# Designing a minibinder against CheX

The site on the chemotaxis protein CheX from Oryzihumus posed a problem of mixed chemistry. Its strands and loops placed nonpolar side chains among hydroxyl groups, charges and exposed backbone. An 82-residue minibinder had to cover the oily patches while supplying partners for any polar groups it buried.

Target sequence: MTLDPKDLAEIEEIARDVWSSLLGLEITVAQAPDACPEEVATAVVTVSGDAHGVVGVQTSGAGARAMAAAMFMMGADEVGEAEVADALGELTNVVGGNVKGLLPGSNRLSLPTVLDGGVEDPRDLTRPPLAEVFLSCDGEPVLIALYALAAVPSAATPERILS

Starting binder sequence: VKIKYTIDEDDLKFDEDDDGEYELLVIFKRPGKGHNIAAAIEVKSKEELEEGLKEAEKIMEEIVKEYGDDISFEVKVVPLQN

Co-folded model of the target and the binder:
């Protein structure tokens, strides 16, 4: 799937609003980096209902620490792993909630999951994300992406397994 | 294969209307690769959680068949919100 310019612009505007309101920081559109950052921090939320997807927010390790410092009004050298996880989770929850509003139908958001490293689709490495927005905040890369989630029936429909 | 279950029954409140729905996530990681969210299964009761765990086992078996057994899984439950 390729993105319509209007869809990208909406996600860009969400990012600007969220970074400003939650962090007091400016975030701007950037080009996709030529190489993946060596250290990355990611949080994801699922969107479930009429849509099935994962919204992810990924940044560099330095970007994640700077973001946590801004959110909690701490010095960057005072920020630990717990603060990073809390900040990245909250940021992704707010971004995911706004992106959910762009998706068709009635959907619910999970609470965030913080991952050590990026998110990949190991079943088909040539399949791109549904949406991908590259940004920069204070020189650190930020990626907001929407991935397809393989449809698995709700637990109300699974076949029972005889033990 | 390594499987970590992050499920605390004390955190699951199926009897409460405000907190009664959850998602069971199947997450895996191969060496040198990023994480993958292989499945998200909505669960609304203890019965559905048990059924979801059986489905998660089938999904993990399929992933091992696809990629081999050098895989770490995490199976966890997260609340759904509106």
């Amino acid at each position: 799937m390729t993105l319509d310019p209007k869809d990208l612009a909406e996600i860009e505007e969400i990012a600007r609003d969220v970074w400003s309101s939650l962090l007091g920081l400016e975030i701007t559109v950037a080009q996709a980096p030529d190489a993946c950052p060596e250290e990355v921090a990611t949080a994801v939320v699922t969107v479930s209902g009429d849509a099935h997807g994962v919204v992810g927010v990924q940044t560099s390790g330095a970007g994640a620490r700077a973001m946590a410092a801004a959110m909690f009004m701490m010095g960057a050298d005072e920020v630990g792993e717990a603060e990073v996880a809390d900040a990245l989770g909250e940021l992704t929850n707010v971004v995911g909630g706004n992106v959910k509003g762009l998706l068709p139908g009635s959907n619910r958001l999970s609470l965030p999951t913080v991952l050590d490293g990026g998110v990949e689709d190991p079943r088909d490495l040539t399949r791109p994300p549904l949406a991908e927005v590259f940004l920069s905040c204070d020189g650190e890369p930020v990626l907001i992406a929407l991935y397809a989630l393989a449809a698995v029936p709700s637990a109300a429909t699974p076949e029972r397994i005889l033990s | 294969v390594k499987i970590k279950y992050t499920i605390d029954e004390d955190d699951l409140k199926f009897d409460e209307d405000d907190d009664g729905e959850y998602e069971l996530l199947v997450i895996f990681k191969r060496p040198g690769k990023g994480h993958n969210i292989a499945a998200a299964i909505e669960v609304k009761s203890k019965e559905e959680l048990e059924e979801g765990l059986k489905e998660a086992e089938k999904i993990m078996e399929e992933i091992v068949k696809e990629y081999g057994d050098d895989i770490s899984f995490e199976v966890k439950v997260v609340p759904l919100q509106n």

All structures and reported effects came from a model's prediction of the interface, not from measurement. Each step altered the working design, the best binder so far, and was compared with it.

## Step 1: Asn36→Val

Asn36→Val, in the binder's third strand, gave a better predicted binder. Asparagine had rested against target Glu120, whereas valine met target Pro122. A small, β-branched side chain suits a strand and probably matched the nonpolar proline ring well. Val36 entered the working design.

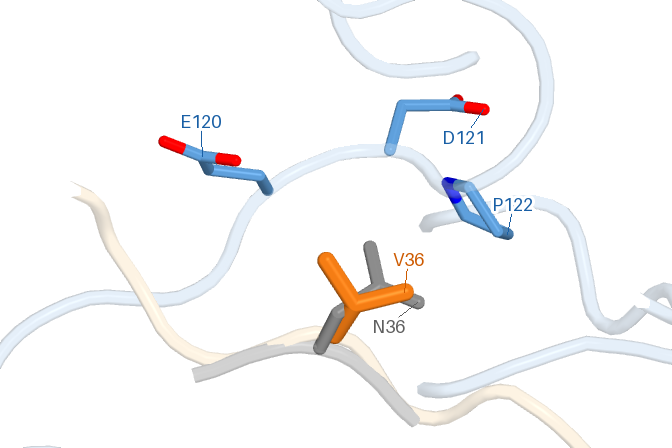
Asn36→Val near target Glu120, Asp121 and Pro122, with the old side chain gray, the new one orange and target residues blue. The close-ups each come from a single predicted structure, whose polar contacts are dashed; the discussion ignores those that don't recur across predictions.

## Step 2: Glu23→Arg and Ile63→Val

Together, Glu23→Arg and Ile63→Val were strongly disfavored by the calculation. Glu23, in the binder's second strand, had hydrogen-bonded to target Thr46 and Ser48; arginine kept only the Ser48 bond. Helix position 63 had no lasting target contact with either residue. The binder shifted, and its Glu21 lost its packing against target Arg108. Arginine was the likelier cause, although the pair could not establish that.

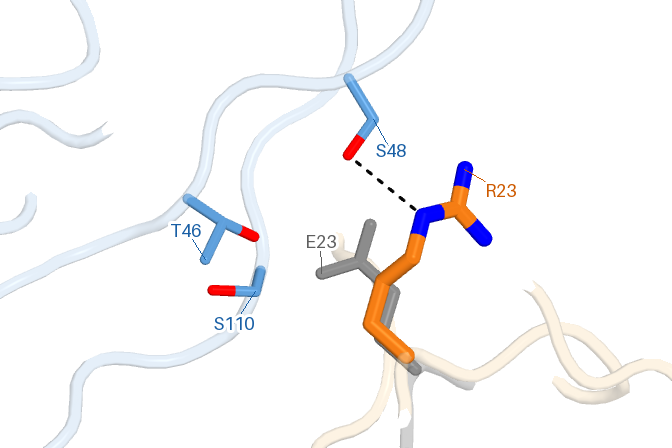
Glu23→Arg beside target Thr46, Ser48 and Ser110.

## Step 3: His35→Tyr

His35→Tyr left predicted binding about the same. Although the binder shifted, this loop residue still lay against target Leu115 and Gly117 and kept its backbone hydrogen bonds to Gly118 and Glu120. Tyrosine also hydrogen-bonded to target Asp116. One polar ring apparently could stand in for another, and histidine stayed.

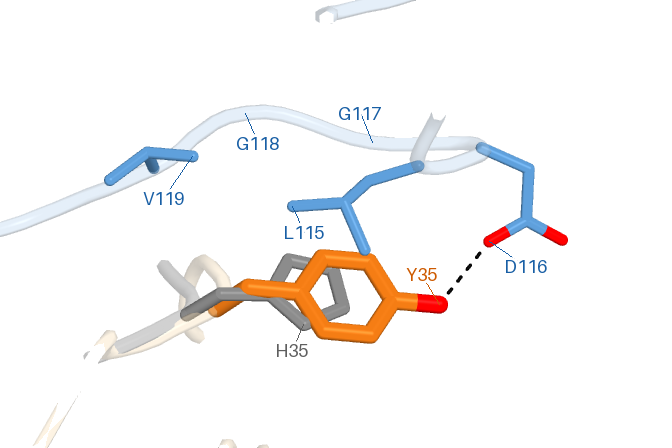
His35→Tyr alongside target Leu115 through Val119.

## Step 4: Asp18→Asn and Glu55→Gln

The calculation was indifferent to Asp18→Asn with Glu55→Gln. Binder loop residue Asp18 had only grazed target Arg108, and asparagine made no persistent contact. Helix position 55 had none before or after. Neither negative charge seemed essential, and the pair was not adopted.

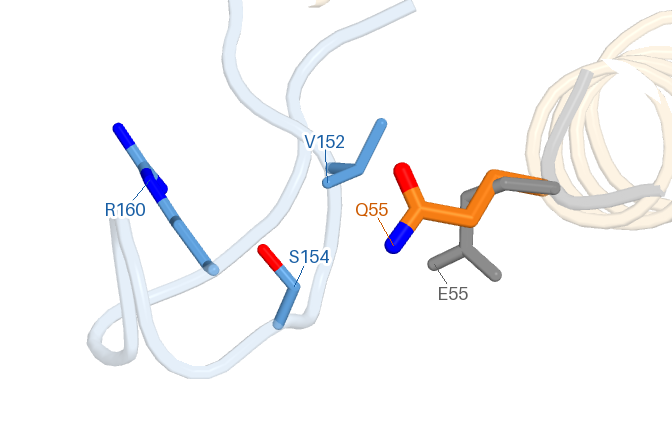
Glu55→Gln near target Val152, Ser154 and Arg160.

## Step 5: Asp18→Leu

Asp18→Leu produced a poorer predicted binder. The faint contact with target Arg108 vanished, but it had also vanished with asparagine, so that loss hardly explained the result. Elsewhere, binder Ile27 left target Leu115 while binder Val78 reached target Leu111. The loop may simply have preferred a small polar residue to a nonpolar one with nothing to cover.

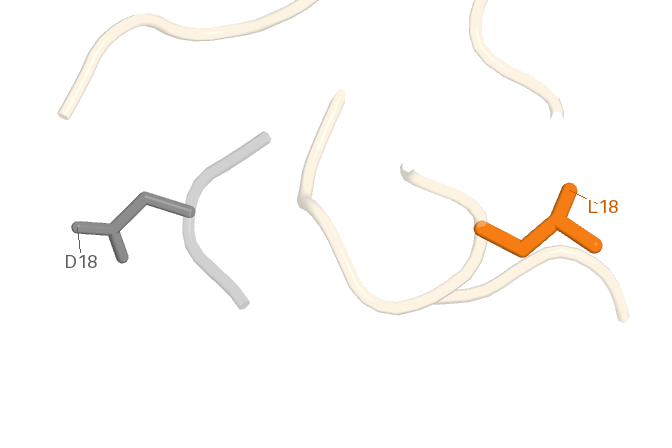
Asp18→Leu, with the old binder overlaid on the new pose and no target residue close enough to draw.

## Step 6: Val36→Leu

Val36→Leu was disfavored by the calculation. Leucine exchanged valine's contact with target Pro122 for contacts with Glu120 and Leu125, and binder Gly34 lost a backbone hydrogen bond to target Glu120. Valine had now outperformed both asparagine and leucine, suggesting that compact, β-branched shape mattered beyond nonpolar character alone.

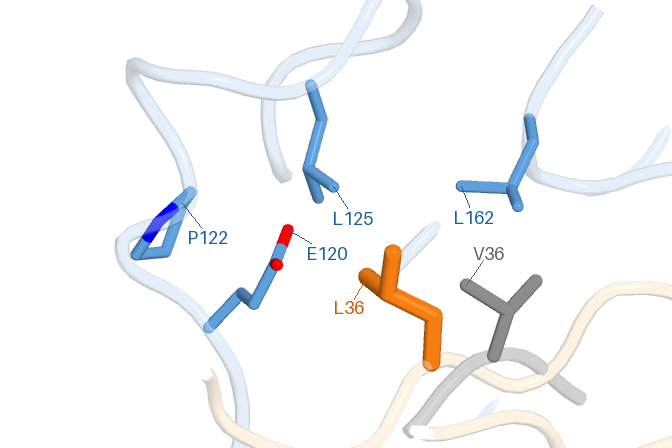
Val36→Leu among target Glu120, Pro122, Leu125 and Leu162.

## Step 7: Ala40→Trp and Tyr67→Met

Combining Ala40→Trp with Tyr67→Met made a poorer predicted binder. In the third strand, alanine had just brushed target Leu149; tryptophan spread over Thr46, His52, Gly53, Val54 and Leu149 and hydrogen-bonded to Ser48. In the helix, methionine reached target Leu125 and Leu162, where tyrosine had made no lasting contact.

However, the binder moved, breaking its Glu23 bond to target Ser48 and its Ile27 contact with target Leu115. The added contacts may have come at the expense of the existing fit, though neither substitution could be blamed individually.

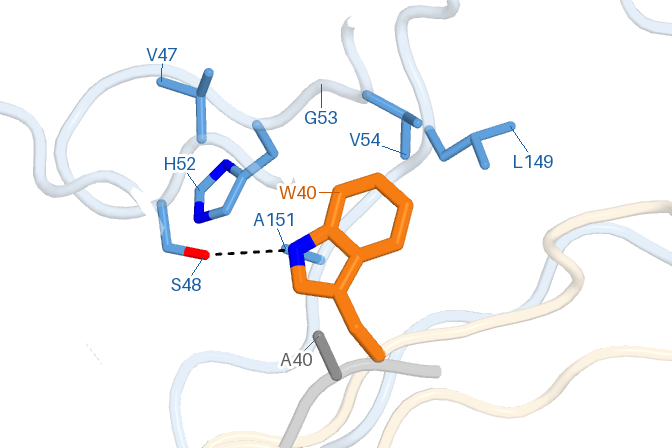
Ala40→Trp near target Ser48, His52, Gly53, Val54 and Leu149.

## Step 8: Leu25→Glu and Glu55→Arg

The calculation disfavored Leu25→Glu paired with Glu55→Arg. Leu25, in the binder's second strand, had lightly touched target Thr46 and Thr113; glutamate brushed these and Ser110 without forming a hydrogen bond. Arg55 gave the helix a new bond to the backbone of target Ser154. An unpartnered carboxylate at the interface was a plausible cost, but it was not tested alone.

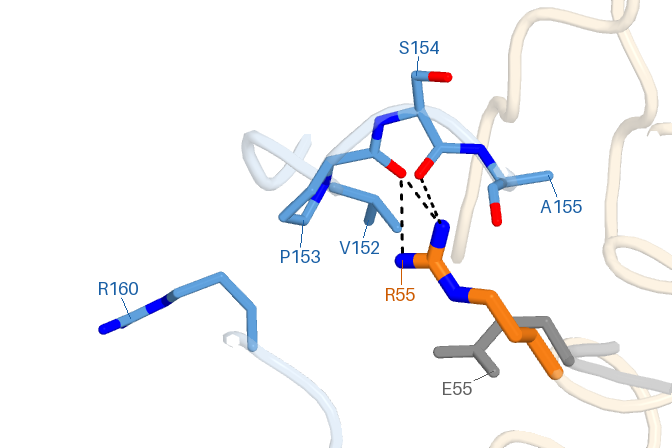
Glu55→Arg near target Val152 through Ala155 and Arg160.

## Step 9: Glu21→Trp and Ile37→Met

Glu21→Trp together with Ile37→Met yielded a better predicted binder. In the second strand, tryptophan gave up glutamate's salt bridge to target Arg108 but still lay against that residue and also covered Gly49. An indole offers a broad face suited to both arginine and glycine.

In the third strand, isoleucine had been touching target Val54. The longer, flexible methionine reached Val44, Val54, Thr113 and Leu149, while its backbone hydrogen-bonded to Gly118 and Glu120. As the binder shifted, its His35 bonded to target Asp116, and its Arg30 lost a salt bridge to target Glu120. Broader nonpolar packing probably outweighed the lost charge pairs. Both substitutions were carried forward, their separate contributions unknown.

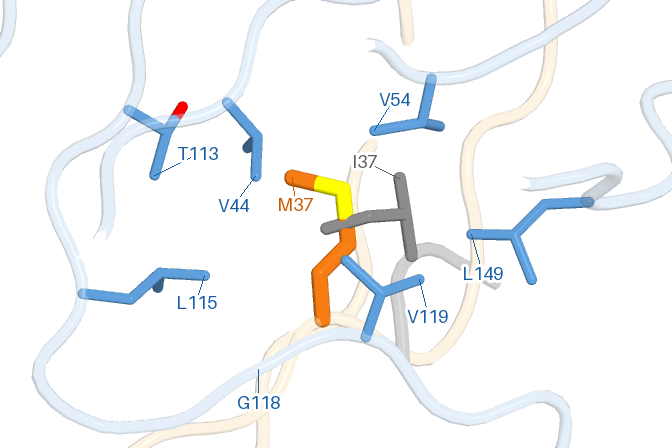
Ile37→Met among target Val44, Val54, Thr113, Leu115 and Leu149.

## Step 10: Glu42→Gln and Glu55→Tyr

Predicted binding hardly changed with Glu42→Gln and Glu55→Tyr. Strand residue Glu42 had touched target Ser48 and hydrogen-bonded to His52; glutamine bonded to Ser48 instead. Helix residue Glu55, by now in a salt bridge with target Arg123, became a tyrosine resting on Ala150 and Pro153. These looked like even trades, and both glutamates stayed.

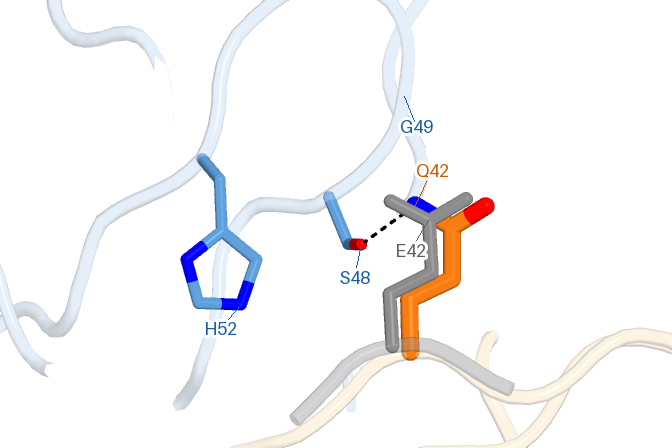
Glu42→Gln beside target Ser48, Gly49 and His52.

## Step 11: His35→Phe

His35→Phe gave a much poorer predicted binder. Histidine had hydrogen-bonded to target Asp116 and Gly117. Phenylalanine lay against Leu115, Asp116 and Gly117, and its backbone paired with Gly118 and Glu120 instead. The binder shifted, and its Met37 lost the backbone bond to target Gly118.

Tyrosine had been tolerated here, albeit in an earlier working design. Histidine and tyrosine can both donate a side-chain hydrogen bond and phenylalanine cannot, suggesting that this position needed a polar group near target Asp116.

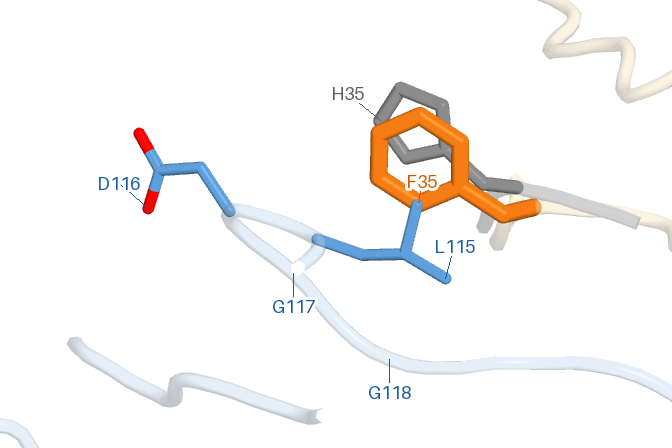
His35→Phe beside target Leu115 through Gly118, with the old binder overlaid on the new pose.

## Step 12: Glu23→Arg

On its own, Glu23→Arg was heavily disfavored by the calculation. Arginine still touched target Thr46 and bonded to Ser48, and it added a bond to the Val47 backbone. As in step 2, however, the hydrogen bond to Thr46 disappeared. Binder Trp21 and Asp18 also lost their contacts with target Arg108, although binder Asp19 gained a salt bridge to it. The target's hydroxyl pair appeared to suit a carboxylate acceptor far better than a long, positive donor.

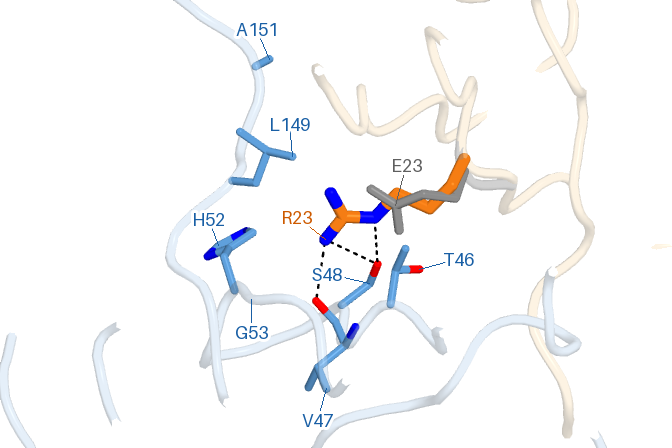
Glu23→Arg near target Thr46, Val47, Ser48 and His52.

## Step 13: Glu48→His

Glu48→His, in the binder's helix, was neutral in the calculation and was not kept. Glutamate had rested on target Pro153, while histidine found no lasting partner. Among other rearrangements, binder Glu23 lost its bond to target Ser48 and binder Arg30 regained its salt bridge to target Glu120. The Pro153 contact seemed dispensable.

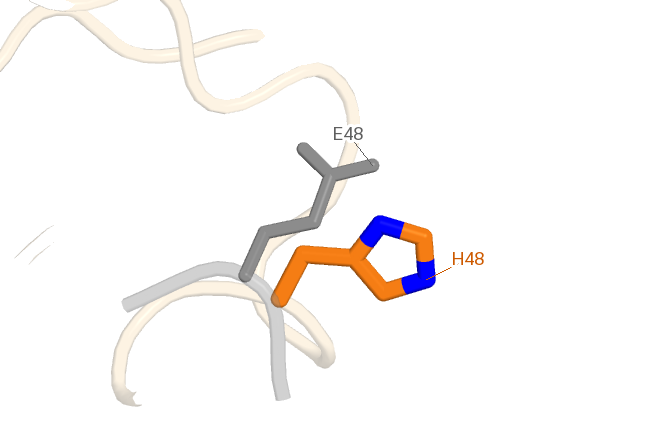
Glu48→His, with the old binder overlaid on the new pose and no target residue within drawing range.

## Step 14: Glu50→Lys

With Glu50→Lys, the design was neither a better nor a poorer predicted binder. This helix position made no persistent target contact with either side chain, which probably explained why reversing its charge mattered so little. The working design kept glutamate.

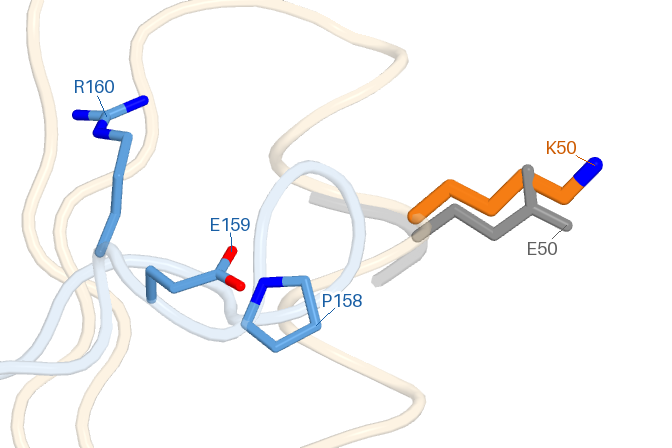
Glu50→Lys near target Pro158, Glu159 and Arg160.

## Step 15: Leu25→Arg and Lys54→Asp

A far poorer predicted binder resulted from Leu25→Arg with Lys54→Asp. Arginine replaced leucine's light contacts with hydrogen bonds to target Ser110 and Thr113, while binder helix position 54 remained without a steady partner. Binder Pro79 lost its backbone bond to target Leu111, and binder Glu23 its bond to target Ser48. Both charged replacements for Leu25 had now accompanied a decline, hinting that charge fitted badly here, although each came with a second substitution.

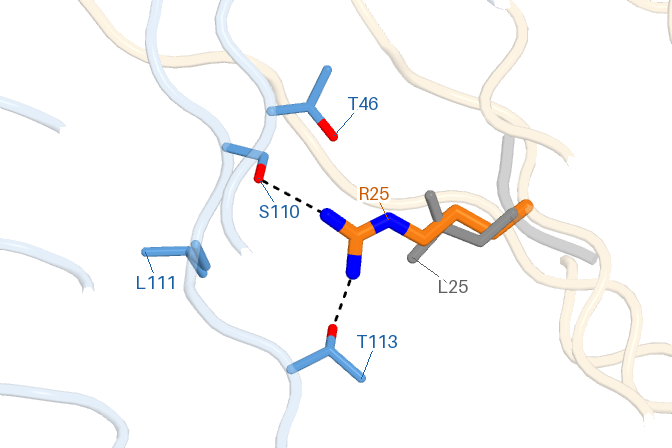
Leu25→Arg among target Thr46, Ser110, Leu111 and Thr113.

## Step 16: Glu66→Val

Glu66→Val made no appreciable difference to predicted binding and was not adopted. In the binder's helix, glutamate had lain against target Leu125, which the shorter valine only skimmed. That contact appeared to contribute little.

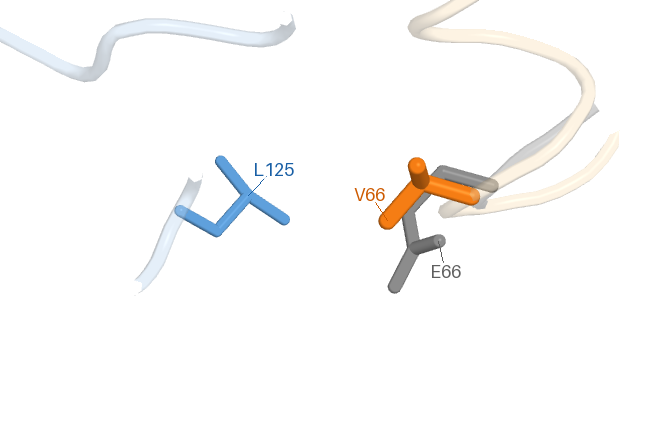
Glu66→Val beside target Leu125.

## The resulting design

The best design overall came from step 9 and carried Glu21→Trp, Asn36→Val and Ile37→Met. It was a much better predicted binder than the starting design, with a confidently modelled interface.

Final binder sequence: VKIKYTIDEDDLKFDEDDDGWYELLVIFKRPGKGHVMAAAIEVKSKEELEEGLKEAEKIMEEIVKEYGDDISFEVKVVPLQN

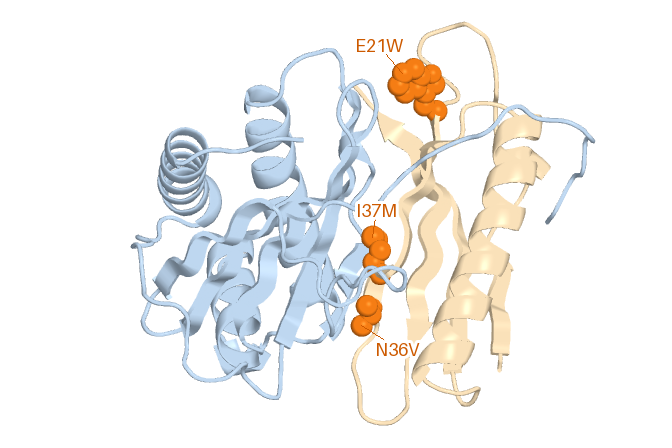
The whole final complex, with the target pale blue, the binder pale orange and side chains that differ from the start as orange spheres.

## What CheX wanted from a binder

The predictions favored compact valine at binder position 36, against the target's Gly118–Glu120 loop segment. They also favored, as a pair, flexible Met37 reaching target Val44, Val54, Thr113 and Leu149, and aromatic Trp21 covering target Gly49 and Arg108. The clearest polar preferences were glutamate at binder position 23, facing target Thr46 and Ser48, and a hydrogen-bonding ring at position 35, near target Asp116. Binder Pro79 and Gln81, never varied, added backbone bonds to target Leu111 and Leu109.

The calculation argued against arginine at binder position 23, phenylalanine at 35 and leucine at 18 or 36. Less certainly, it disfavored charge at 25 and a bulky residue at 40. Helix positions 48, 50 and 66 tolerated the substitutions tried, so the predicted interface seemed to depend mainly on the binder's strands and the loop around His35.